# Mutating a nanobody against a Catenovulum histidine kinase

The target is a histidine kinase from Catenovulum, possibly a single domain of it.

Target sequence: MVIDKADALERLAGNEQLFVMLVNKFTDQYKNSTQEVANLVSSGQLKDAAVLVHSIKGAAGNLSMIELYNHAKALEAELRAENTAVDSMLTDFSQALQAVIDETSSW

Starting nanobody, numbered sequentially along the chain: EVQLQASGGGFVQPGGSLRLSCAASGYIFGFHYMGWFRQAPGKEREFVSAISLDDDSYTYYADSVKGRFTISRDNSKNTVYLQMNSLRAEDTATYYCAPVIFIGGTVIAISYDYWGQGTQVTVSS

Backbone model:
Amino acid sequence: MVIDKADALERLAGNEQLFVMLVNKFTDQYKNSTQEVANLVSSGQLKDAAVLVHSIKGAAGNLSMIELYNHAKALEAELRAENTAVDSMLTDFSQALQAVIDETSSW
Amino acid sequence: EVQLQASGGGFVQPGGSLRLSCAASGYIFGFHYMGWFRQAPGKEREFVSAISLDDDSYTYYADSVKGRFTISRDNSKNTVYLQMNSLRAEDTATYYCAPVIFIGGTVIAISYDYWGQGTQVTVSS
């Protein structure tokens, strides 16, 4: 499930206008984040990459972007362990982020 | 239904210390950050500090409190703490805890129904 809207709205006390605003703010802020994470990893800045992925994980979790949250969690764990062999996880993270953007483009 | 109870406020002289507690009752699964906010009379509510609630312990502080305040958590008690040292008159406010979302460094408090009455901190000579 790309976004569990009912779960997110329970957390937001049913405020649908706030939810839509937060989702739009999320996609506007993070639309290029796959490239930014990849650049940080390739330059050896794994702590900075982990911080960025952590921020996306937290926001995705609060907005019930389930697949993105899970892929961000897995990717963050490897980056905090300073593992550079993350190409497949970065691809999964990228696809999950794009799925959120695509799902919410008509909102 | 999450209920948040802020406590631990009081009267203290400048340079003193206080420790605030924010106890959550109910289920807070899905809230990945808990934050402290404060509001002085006649001012807008402002962000103070936040901490991640997952396995990682990322912390965030407003510039005005960095180095003086420390946020921490005890997940076994579902509680977040704010240790306030070197208190100043400008720290006088009602302090509130709330779940938060960070989007691009912007903090957004969630769930206005959960804020409660807050706890008063008064710093005066």
């Amino acid at each position: 499930m790309v976004i569990d809207k009912a779960d997110a709205l329970e957390r937001l006390a049913g405020n649908e206008q706030l939810f839509v605003m937060l989702v739009n703010k999320f996609t506007d802020q993070y639309k290029n984040s796959t490239q930014e994470v990849a650049n940080l990893v390739s330059s050896g800045q794994l702590k900075d990459a982990a911080v960025l992925v952590h921020s996306i994980k937290g926001a995705a979790g609060n907005l019930s972007m389930i697949e993105l949250y899970n892929h961000a969690k897995a990717l963050e764990a490897e980056l905090r362990a300073e593992n550079t062999a993350v190409d497949s996880m970065l691809t999964d993270f990228s696809q999950a982020l794009q799925a959120v953007i695509d799902e919410t483009s008509s909102w | 239904e999450v209920q948040l109870q802020a406590s631990g406020g009081g009267f203290v002289q400048p340079g003193g210390s206080l420790r605030l507690s924010c106890a959550a009752s109910g289920y807070i699964f899905g809230f990945h950050y808990m934050g402290w906010f404060r509001q002085a009379p006649g001012k807008e509510r402002e962000f103070v500090s936040a901490i991640s609630l997952d396995d990682d312990s990322y912390t965030y502080y407003a510039d005005s409190v960095k180095g003086r305040f420390t946020i921490s958590r005890d997940n076994s008690k579902n509680t977040v703490y704010l240790q306030m040292n070197s208190l100043r008159a400008e720290d006088t406010a009602t302090y509130y805890c709330a779940p938060v979302i960070f989007i691009g460094g912007t903090v957004i408090a969630i769930s206005y129904d959960y804020w409660g009455q807050g706890t008063q901190v008064t710093v005066s000579s």

All structures and binding effects here are model predictions, and experiments might show otherwise.

## Trial 1: His32Asn

His32Asn, in CDR1, is predicted to leave binding about the same, so the starting design remains the incumbent. Histidine lies against the target's Gly58, Gly61, Asn62 and Tyr69, with a backbone hydrogen bond to Asn62, whereas asparagine only grazes Asn62. Giving up so much for so little effect suggests that the histidine contributes little overall.

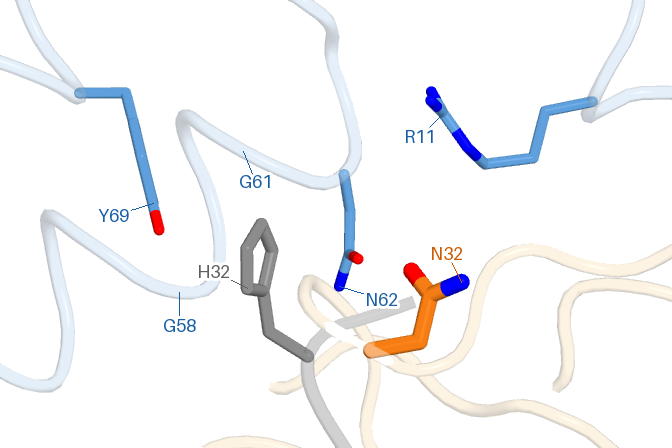
His32Asn near target Gly58, Gly61, Asn62 and Tyr69, with the old side chain gray, the new one orange and target residues blue. In every panel, a dashed line is a polar contact in that particular model; the text goes by what most predictions agree on, which may be fewer bonds.

## Trial 2: Phe102Ile

Phe102Ile, in CDR3, is expected to enhance affinity and is carried forward. Neither side chain makes more than glancing contact with the target. However, neighboring Ile101 gains contact with the target's Leu22 and Leu63, and the backbone of binder Gly30 gains a hydrogen bond to target Arg11. The smaller residue may let the loop settle better.

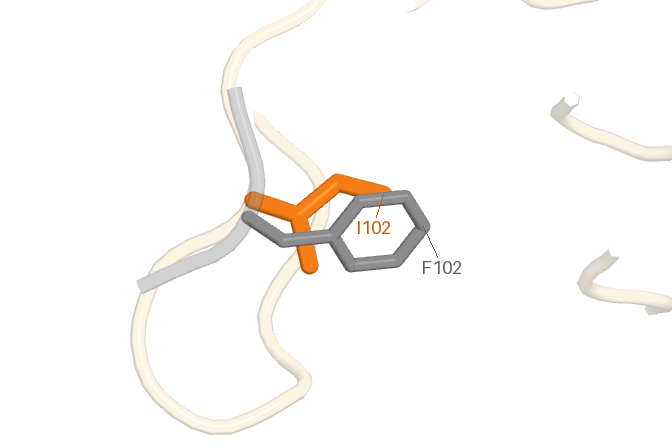
Phe102Ile, with no target residue close enough to be drawn.

## Trial 3: Ile110Thr

Ile110Thr, also in CDR3, is predicted to weaken binding and is dropped. Both residues touch the target's Leu12, but threonine is smaller and more polar, probably a poorer partner for a leucine. Binder Ile101 also loses contact with target Leu22 and Ala59, and the Gly30 hydrogen bond disappears.

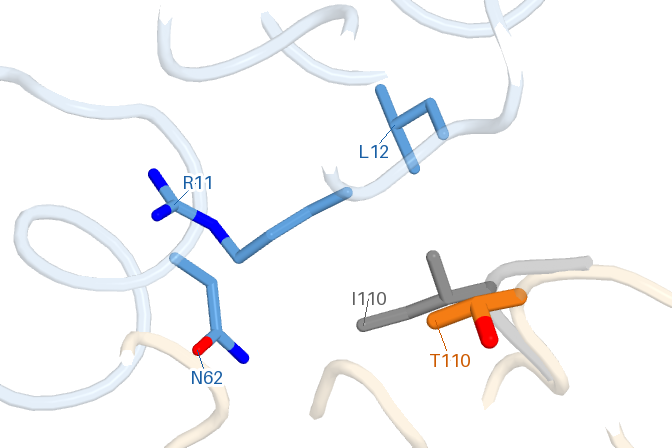
Ile110Thr beside target Arg11, Leu12 and Asn62.

## Trial 4: Ile110Met

Ile110Met brings a predicted gain and joins the incumbent. Methionine keeps the contact with target Leu12 and also reaches Arg11 and Asn62. A long, flexible, nonpolar side chain appears to fill this site better than a short, branched one. In CDR2, Asp56 gains bonds to target His54 and Lys57 while losing its salt bridge to Arg80.

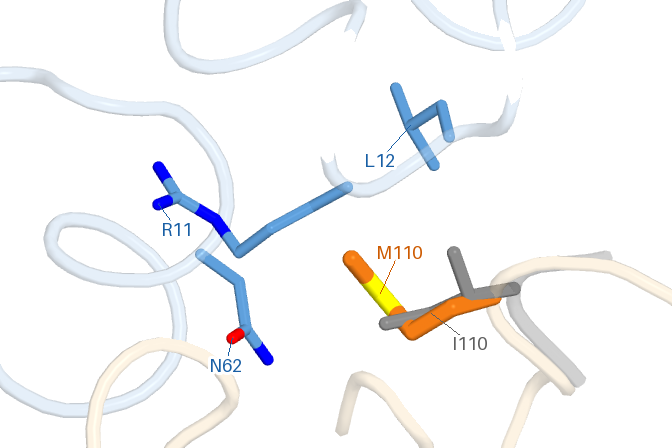
Ile110Met beside target Arg11, Leu12 and Asn62.

## Trial 5: Thr106Asp

Thr106Asp, in CDR3, makes no clear difference to predicted affinity and is not kept. Aspartate rests against the target's Lys25, as threonine does, and adds a salt bridge to it. The attraction may only just repay the cost of stripping water from the charges.

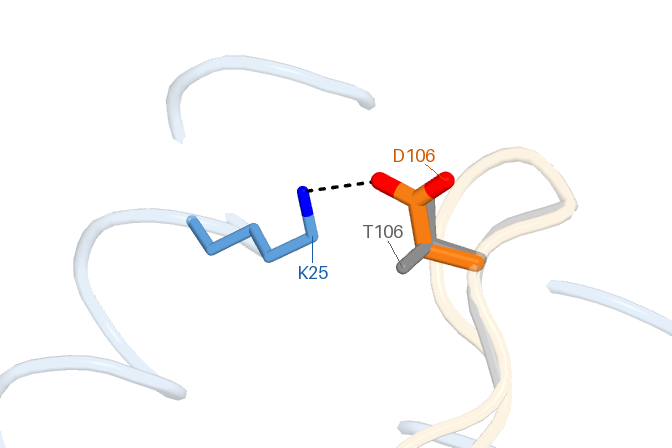
Thr106Asp beside target Lys25.

## Trial 6: Val100Tyr

With Val100Tyr, in CDR3, the nanobody is far less likely to bind, by the model, and valine stays. The backbone hydrogen bond to target Asn62 survives, but binder Tyr114 loses its hydrogen bond to the backbone of target Arg11. That hardly explains so large an effect; perhaps the bulky ring disturbs the loop's shape.

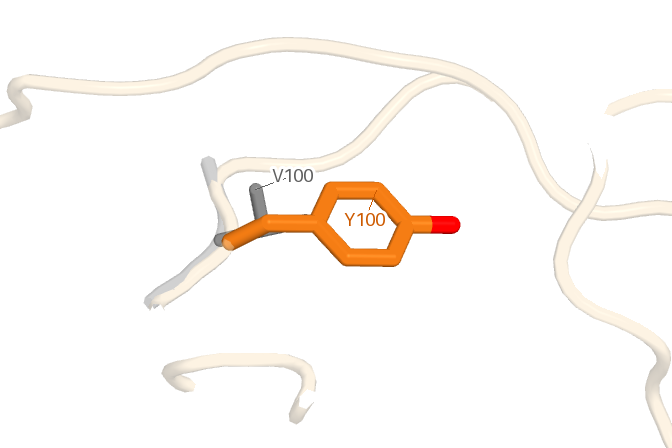
Val100Tyr, with no target residue near enough to appear.

## Trial 7: Tyr58Glu

Tyr58Glu, in CDR2, is expected to hurt and is set aside. Tyrosine lies against the target's Val51 and His54. Glutamate trades those contacts for a salt bridge to target Arg80, and binder Asp56 loses its packing against His54. The ring's broad surface seems worth more than another charge in an already acidic loop.

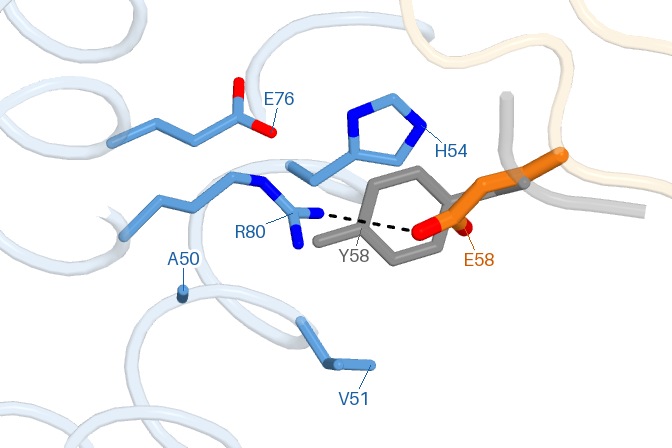
Tyr58Glu among target Val51, His54, Glu76 and Arg80.

## Trial 8: Asp54Asn

Asp54Asn, in CDR2, leaves predicted binding essentially unchanged, and the incumbent stands. Neutral asparagine gives up the salt bridge to target Lys57 and finds no steady partner, while binder Tyr58 gains a hydrogen bond to target Arg80. The bridge looks dispensable, possibly because binder Asp56 also pairs with Lys57.

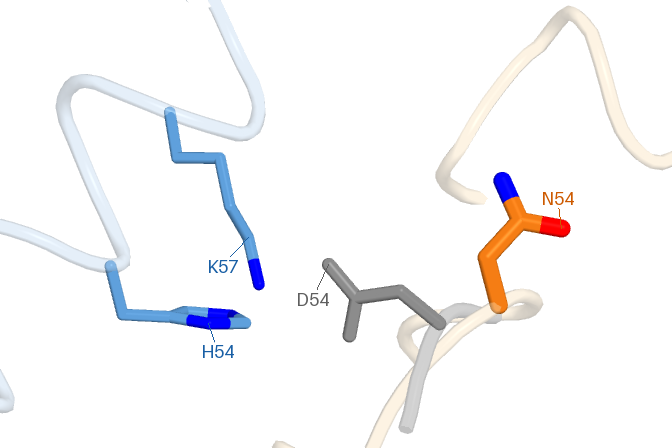
Asp54Asn near target His54 and Lys57.

## Trial 9: Gly30Arg + Ser57Gly

Gly30Arg + Ser57Gly is predicted to strengthen binding, and both mutations are kept. In CDR1, Arg30 retains glycine's backbone hydrogen bond to target Arg11 and adds salt bridges to the target's Asp7 and Glu10, though it sits near Arg11's like charge. Position 57, in CDR2, has no steady target contact before or after. The new charge pairs are a plausible cause, but glycine's flexibility could also matter, and neither mutation is tested alone.

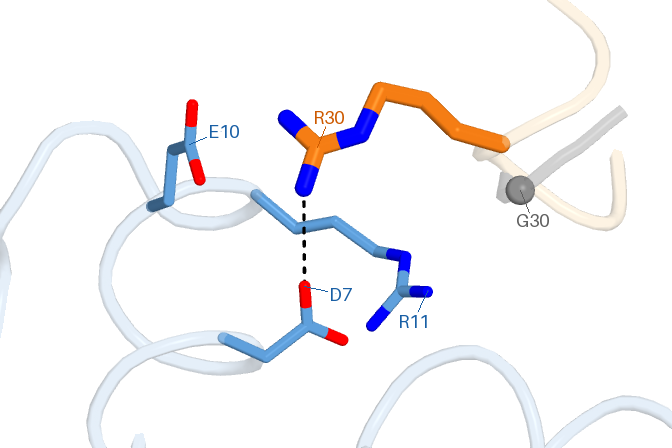
Gly30Arg beside target Asp7, Glu10 and Arg11.

## Trial 10: Tyr33Trp

A large predicted loss follows Tyr33Trp, in CDR1, so it is discarded. Tyrosine hydrogen-bonds to target His54 and touches both His54 and Gly58; tryptophan keeps only the Gly58 contact. Binder His32, Asp54 and Tyr58 lose contacts too. The site appears to need tyrosine's size and well-placed hydroxyl.

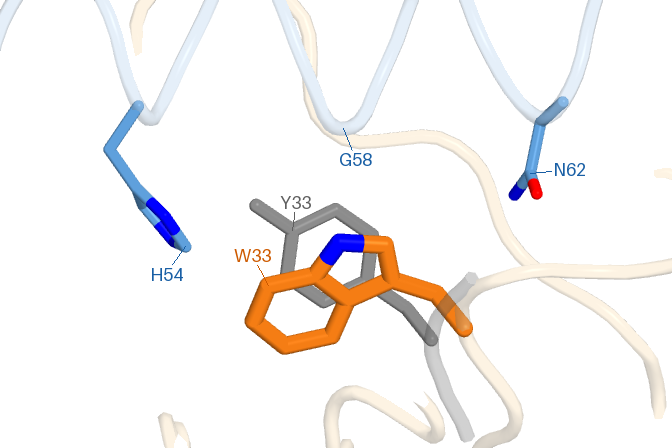
Tyr33Trp near target His54, Gly58 and Asn62.

## Trial 11: His32Gly + Tyr112Asp

His32Gly + Tyr112Asp is expected to help, and the pair enters the incumbent. Glycine sheds histidine's contacts, only brushing target Gly58 and Asn62, while CDR3 position 112 has no steady target contact in either form. CDR1 engages differently: Phe31 gains the target's Gly61 and Asn62, and Tyr27 meets Arg11, although Arg30 loses its bonds to Glu10 and Arg11. Removing histidine may make room for Phe31, but the two mutations' effects cannot be separated.

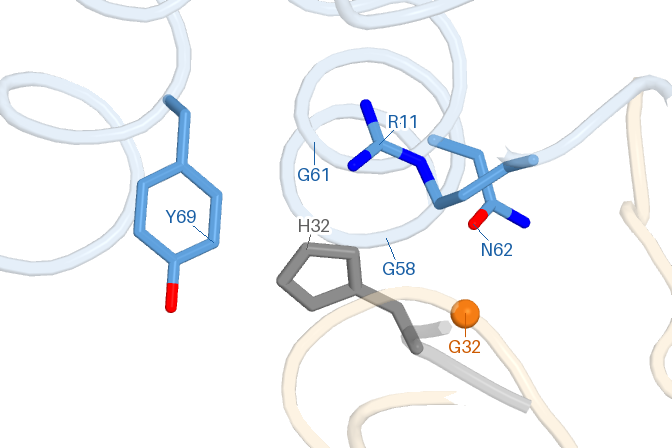
His32Gly near target Arg11, Gly58, Gly61, Asn62 and Tyr69.

## Trial 12: Tyr27Leu

Tyr27Leu, in CDR1, is expected to reduce affinity and is not adopted. Tyrosine lies against target Arg11, whereas leucine makes no steady contact. Binder Phe31 also loses target Ile66, and binder Tyr114 loses target Ala13. An aromatic face suits arginine, and this one may also brace its neighbors.

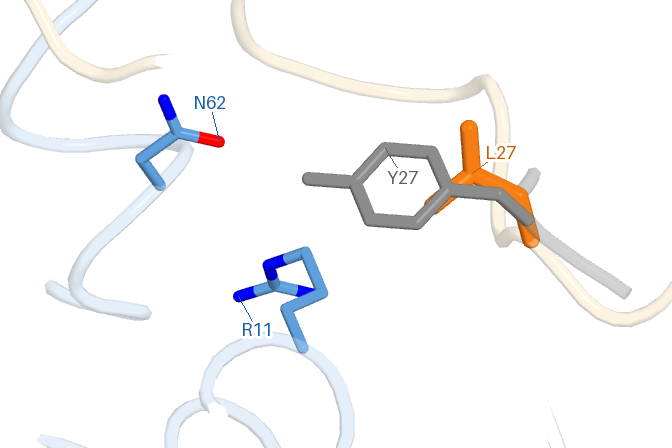
Tyr27Leu near target Arg11 and Asn62.

## Trial 13: Tyr27Trp + Val100Leu

Tyr27Trp + Val100Leu is predicted to weaken binding sharply, and neither is kept. Tryptophan preserves the contact with target Arg11, and leucine the backbone hydrogen bond to target Asn62. Yet binder Phe31 loses Asn62 and Ile66, and Asp113 replaces Tyr114 against target Ala13. Either larger side chain could be crowding the loops; trial 6 casts suspicion on position 100 without settling the matter.

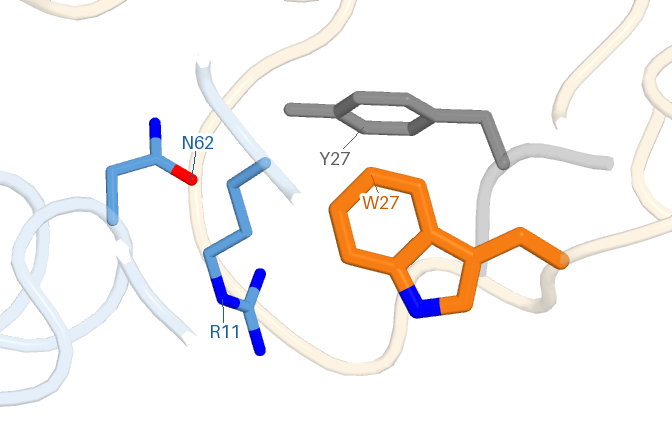
Tyr27Trp near target Arg11 and Asn62.

## Trial 14: Tyr33Asp + Gly104Ser

The model makes Tyr33Asp + Gly104Ser much less likely to bind, so the incumbent holds. Aspartate loses the hydrogen bond to target His54 and scarcely reaches Asn62. In CDR3, serine keeps the backbone hydrogen bond to target Tyr30 and adds one to Gln29, but binder Ile103 and Thr106 lose target Phe26 and Lys25, respectively. Losing Tyr33 fits trial 10, though serine may share the blame.

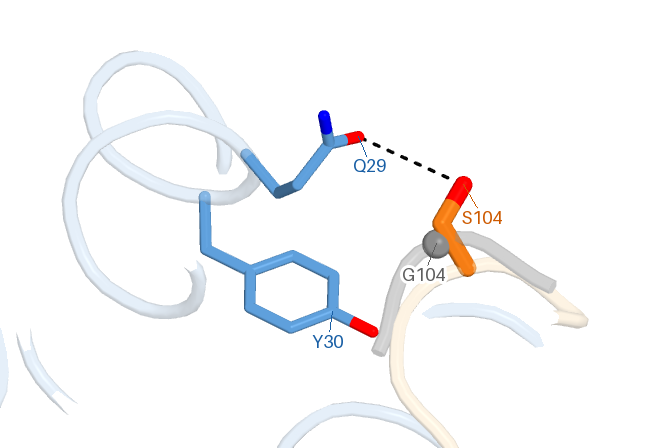
Gly104Ser beside target Gln29 and Tyr30.

## Trial 15: Phe31Ile + Ser52Asp

Phe31Ile + Ser52Asp gives a large predicted loss and is rejected. Phenylalanine spans the target's Arg11, Gly61, Asn62, Ile66 and Tyr69, of which isoleucine retains only Gly61. Binder Met110 also loses Arg11. CDR2 position 52 just skims target His54 either way. The missing ring is the likelier cause, although the added charge is not tested separately.

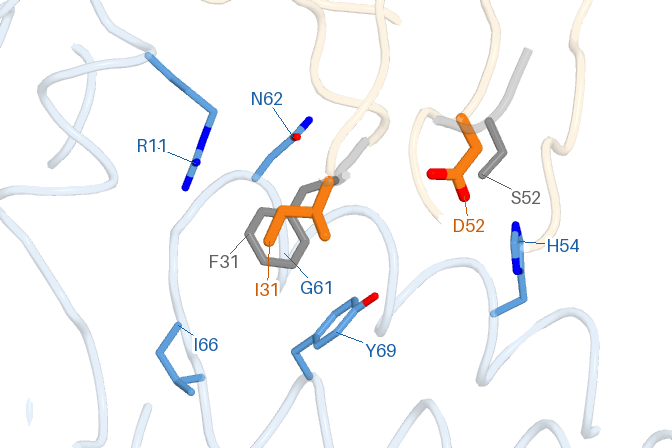
Phe31Ile + Ser52Asp among target Arg11, His54, Gly61, Asn62, Ile66 and Tyr69.

## Trial 16: Phe31Leu + Tyr58Ile

Phe31Leu + Tyr58Ile is expected to hurt badly, and both are dropped. Leucine holds target Gly61 and Tyr69 but loses Arg11, Asn62 and Ile66. Isoleucine keeps target His54 but loses Arg80. A new salt bridge from binder Asp55 to target Lys73 does not compensate. Aliphatic side chains seem to cover too little surface, though each mutation's share is unknown.

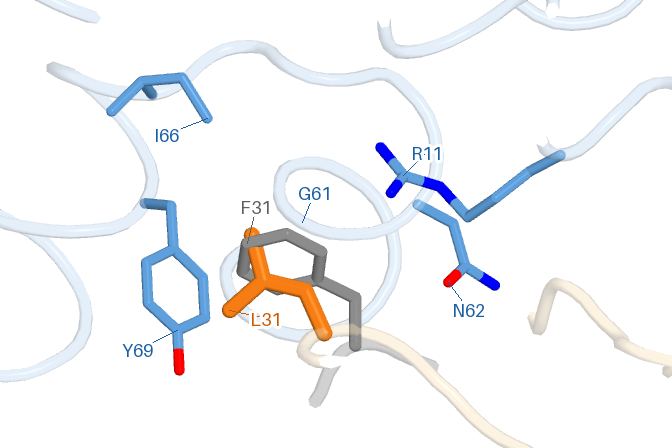
Phe31Leu among target Arg11, Gly61, Asn62, Ile66 and Tyr69.

## Trial 17: Tyr27Lys

Tyr27Lys is expected to reduce affinity greatly and is not kept. Lysine abandons target Arg11 and makes only slight contact with Glu10. Binder Phe31 loses target Asn62, and Tyr114 again loses Ala13. Besides removing the ring, the mutation puts a positive charge near Arg11 and the binder's own Arg30, which may explain why it fares worse than leucine.

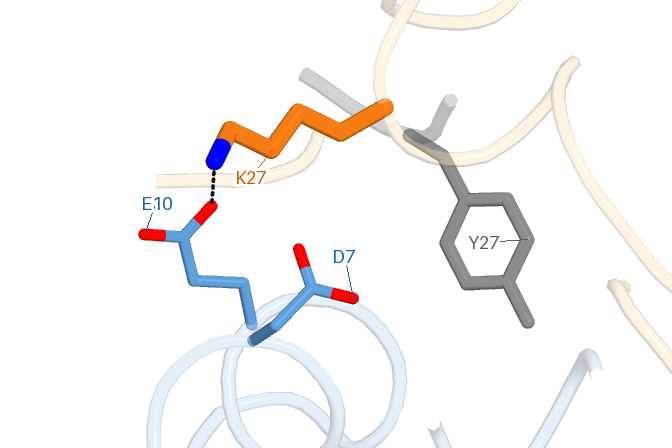
Tyr27Lys near target Asp7 and Glu10, with the old binder laid onto the new pose.

## The resulting design

The best design is the incumbent from trial 11, carrying Gly30Arg + His32Gly + Ser57Gly + Phe102Ile + Ile110Met + Tyr112Asp. It is predicted to bind far better than the start, with a confidently modelled interface.

Final sequence: EVQLQASGGGFVQPGGSLRLSCAASGYIFRFGYMGWFRQAPGKEREFVSAISLDDDGYTYYADSVKGRFTISRDNSKNTVYLQMNSLRAEDTATYYCAPVIIIGGTVIAMSDDYWGQGTQVTVSS

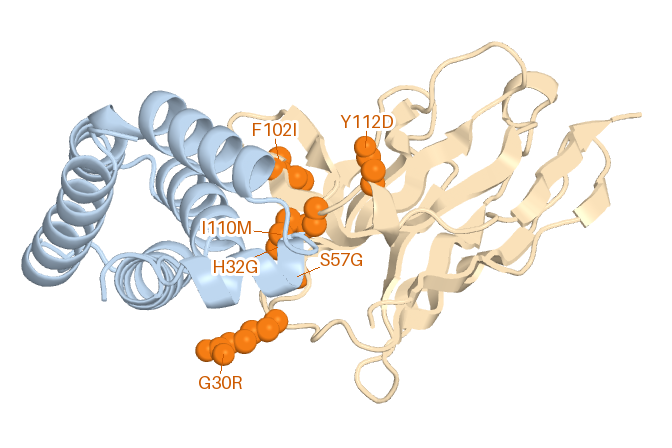
The final complex, with the target pale blue, the binder pale orange and side chains that differ from the start as orange spheres.

## What this target wants

The predictions favor aromatic side chains in CDR1 and CDR2: Tyr27 against target Arg11, Phe31 across the patch from Gly61 to Tyr69, Tyr33 hydrogen-bonded to His54, and Tyr58 against His54 and Arg80. The evidence for Phe31 comes only from paired mutations. Beside it, position 32 can be as small as glycine.

In CDR3, they favor valine at 100, isoleucine over phenylalanine at 102, and methionine at 110, reaching target Arg11, Leu12 and Asn62. Binder Ile101, Ile103 and Ile108, never mutated, provide nonpolar contact around target Leu22, Lys25, Phe26 and Leu63. The backbones of binder Val100 and Gly104 bond to target Asn62 and Tyr30.

The predictions argue against enlarging position 100, shrinking 110 to a polar residue, placing lysine at 27, or trading away the aromatic contacts. Salt bridges are a weak guide: adding one at 106 or removing one at 54 changes little, and even those of Arg30 are not among the final design's steady contacts. Close fit appears to matter more here than added charge.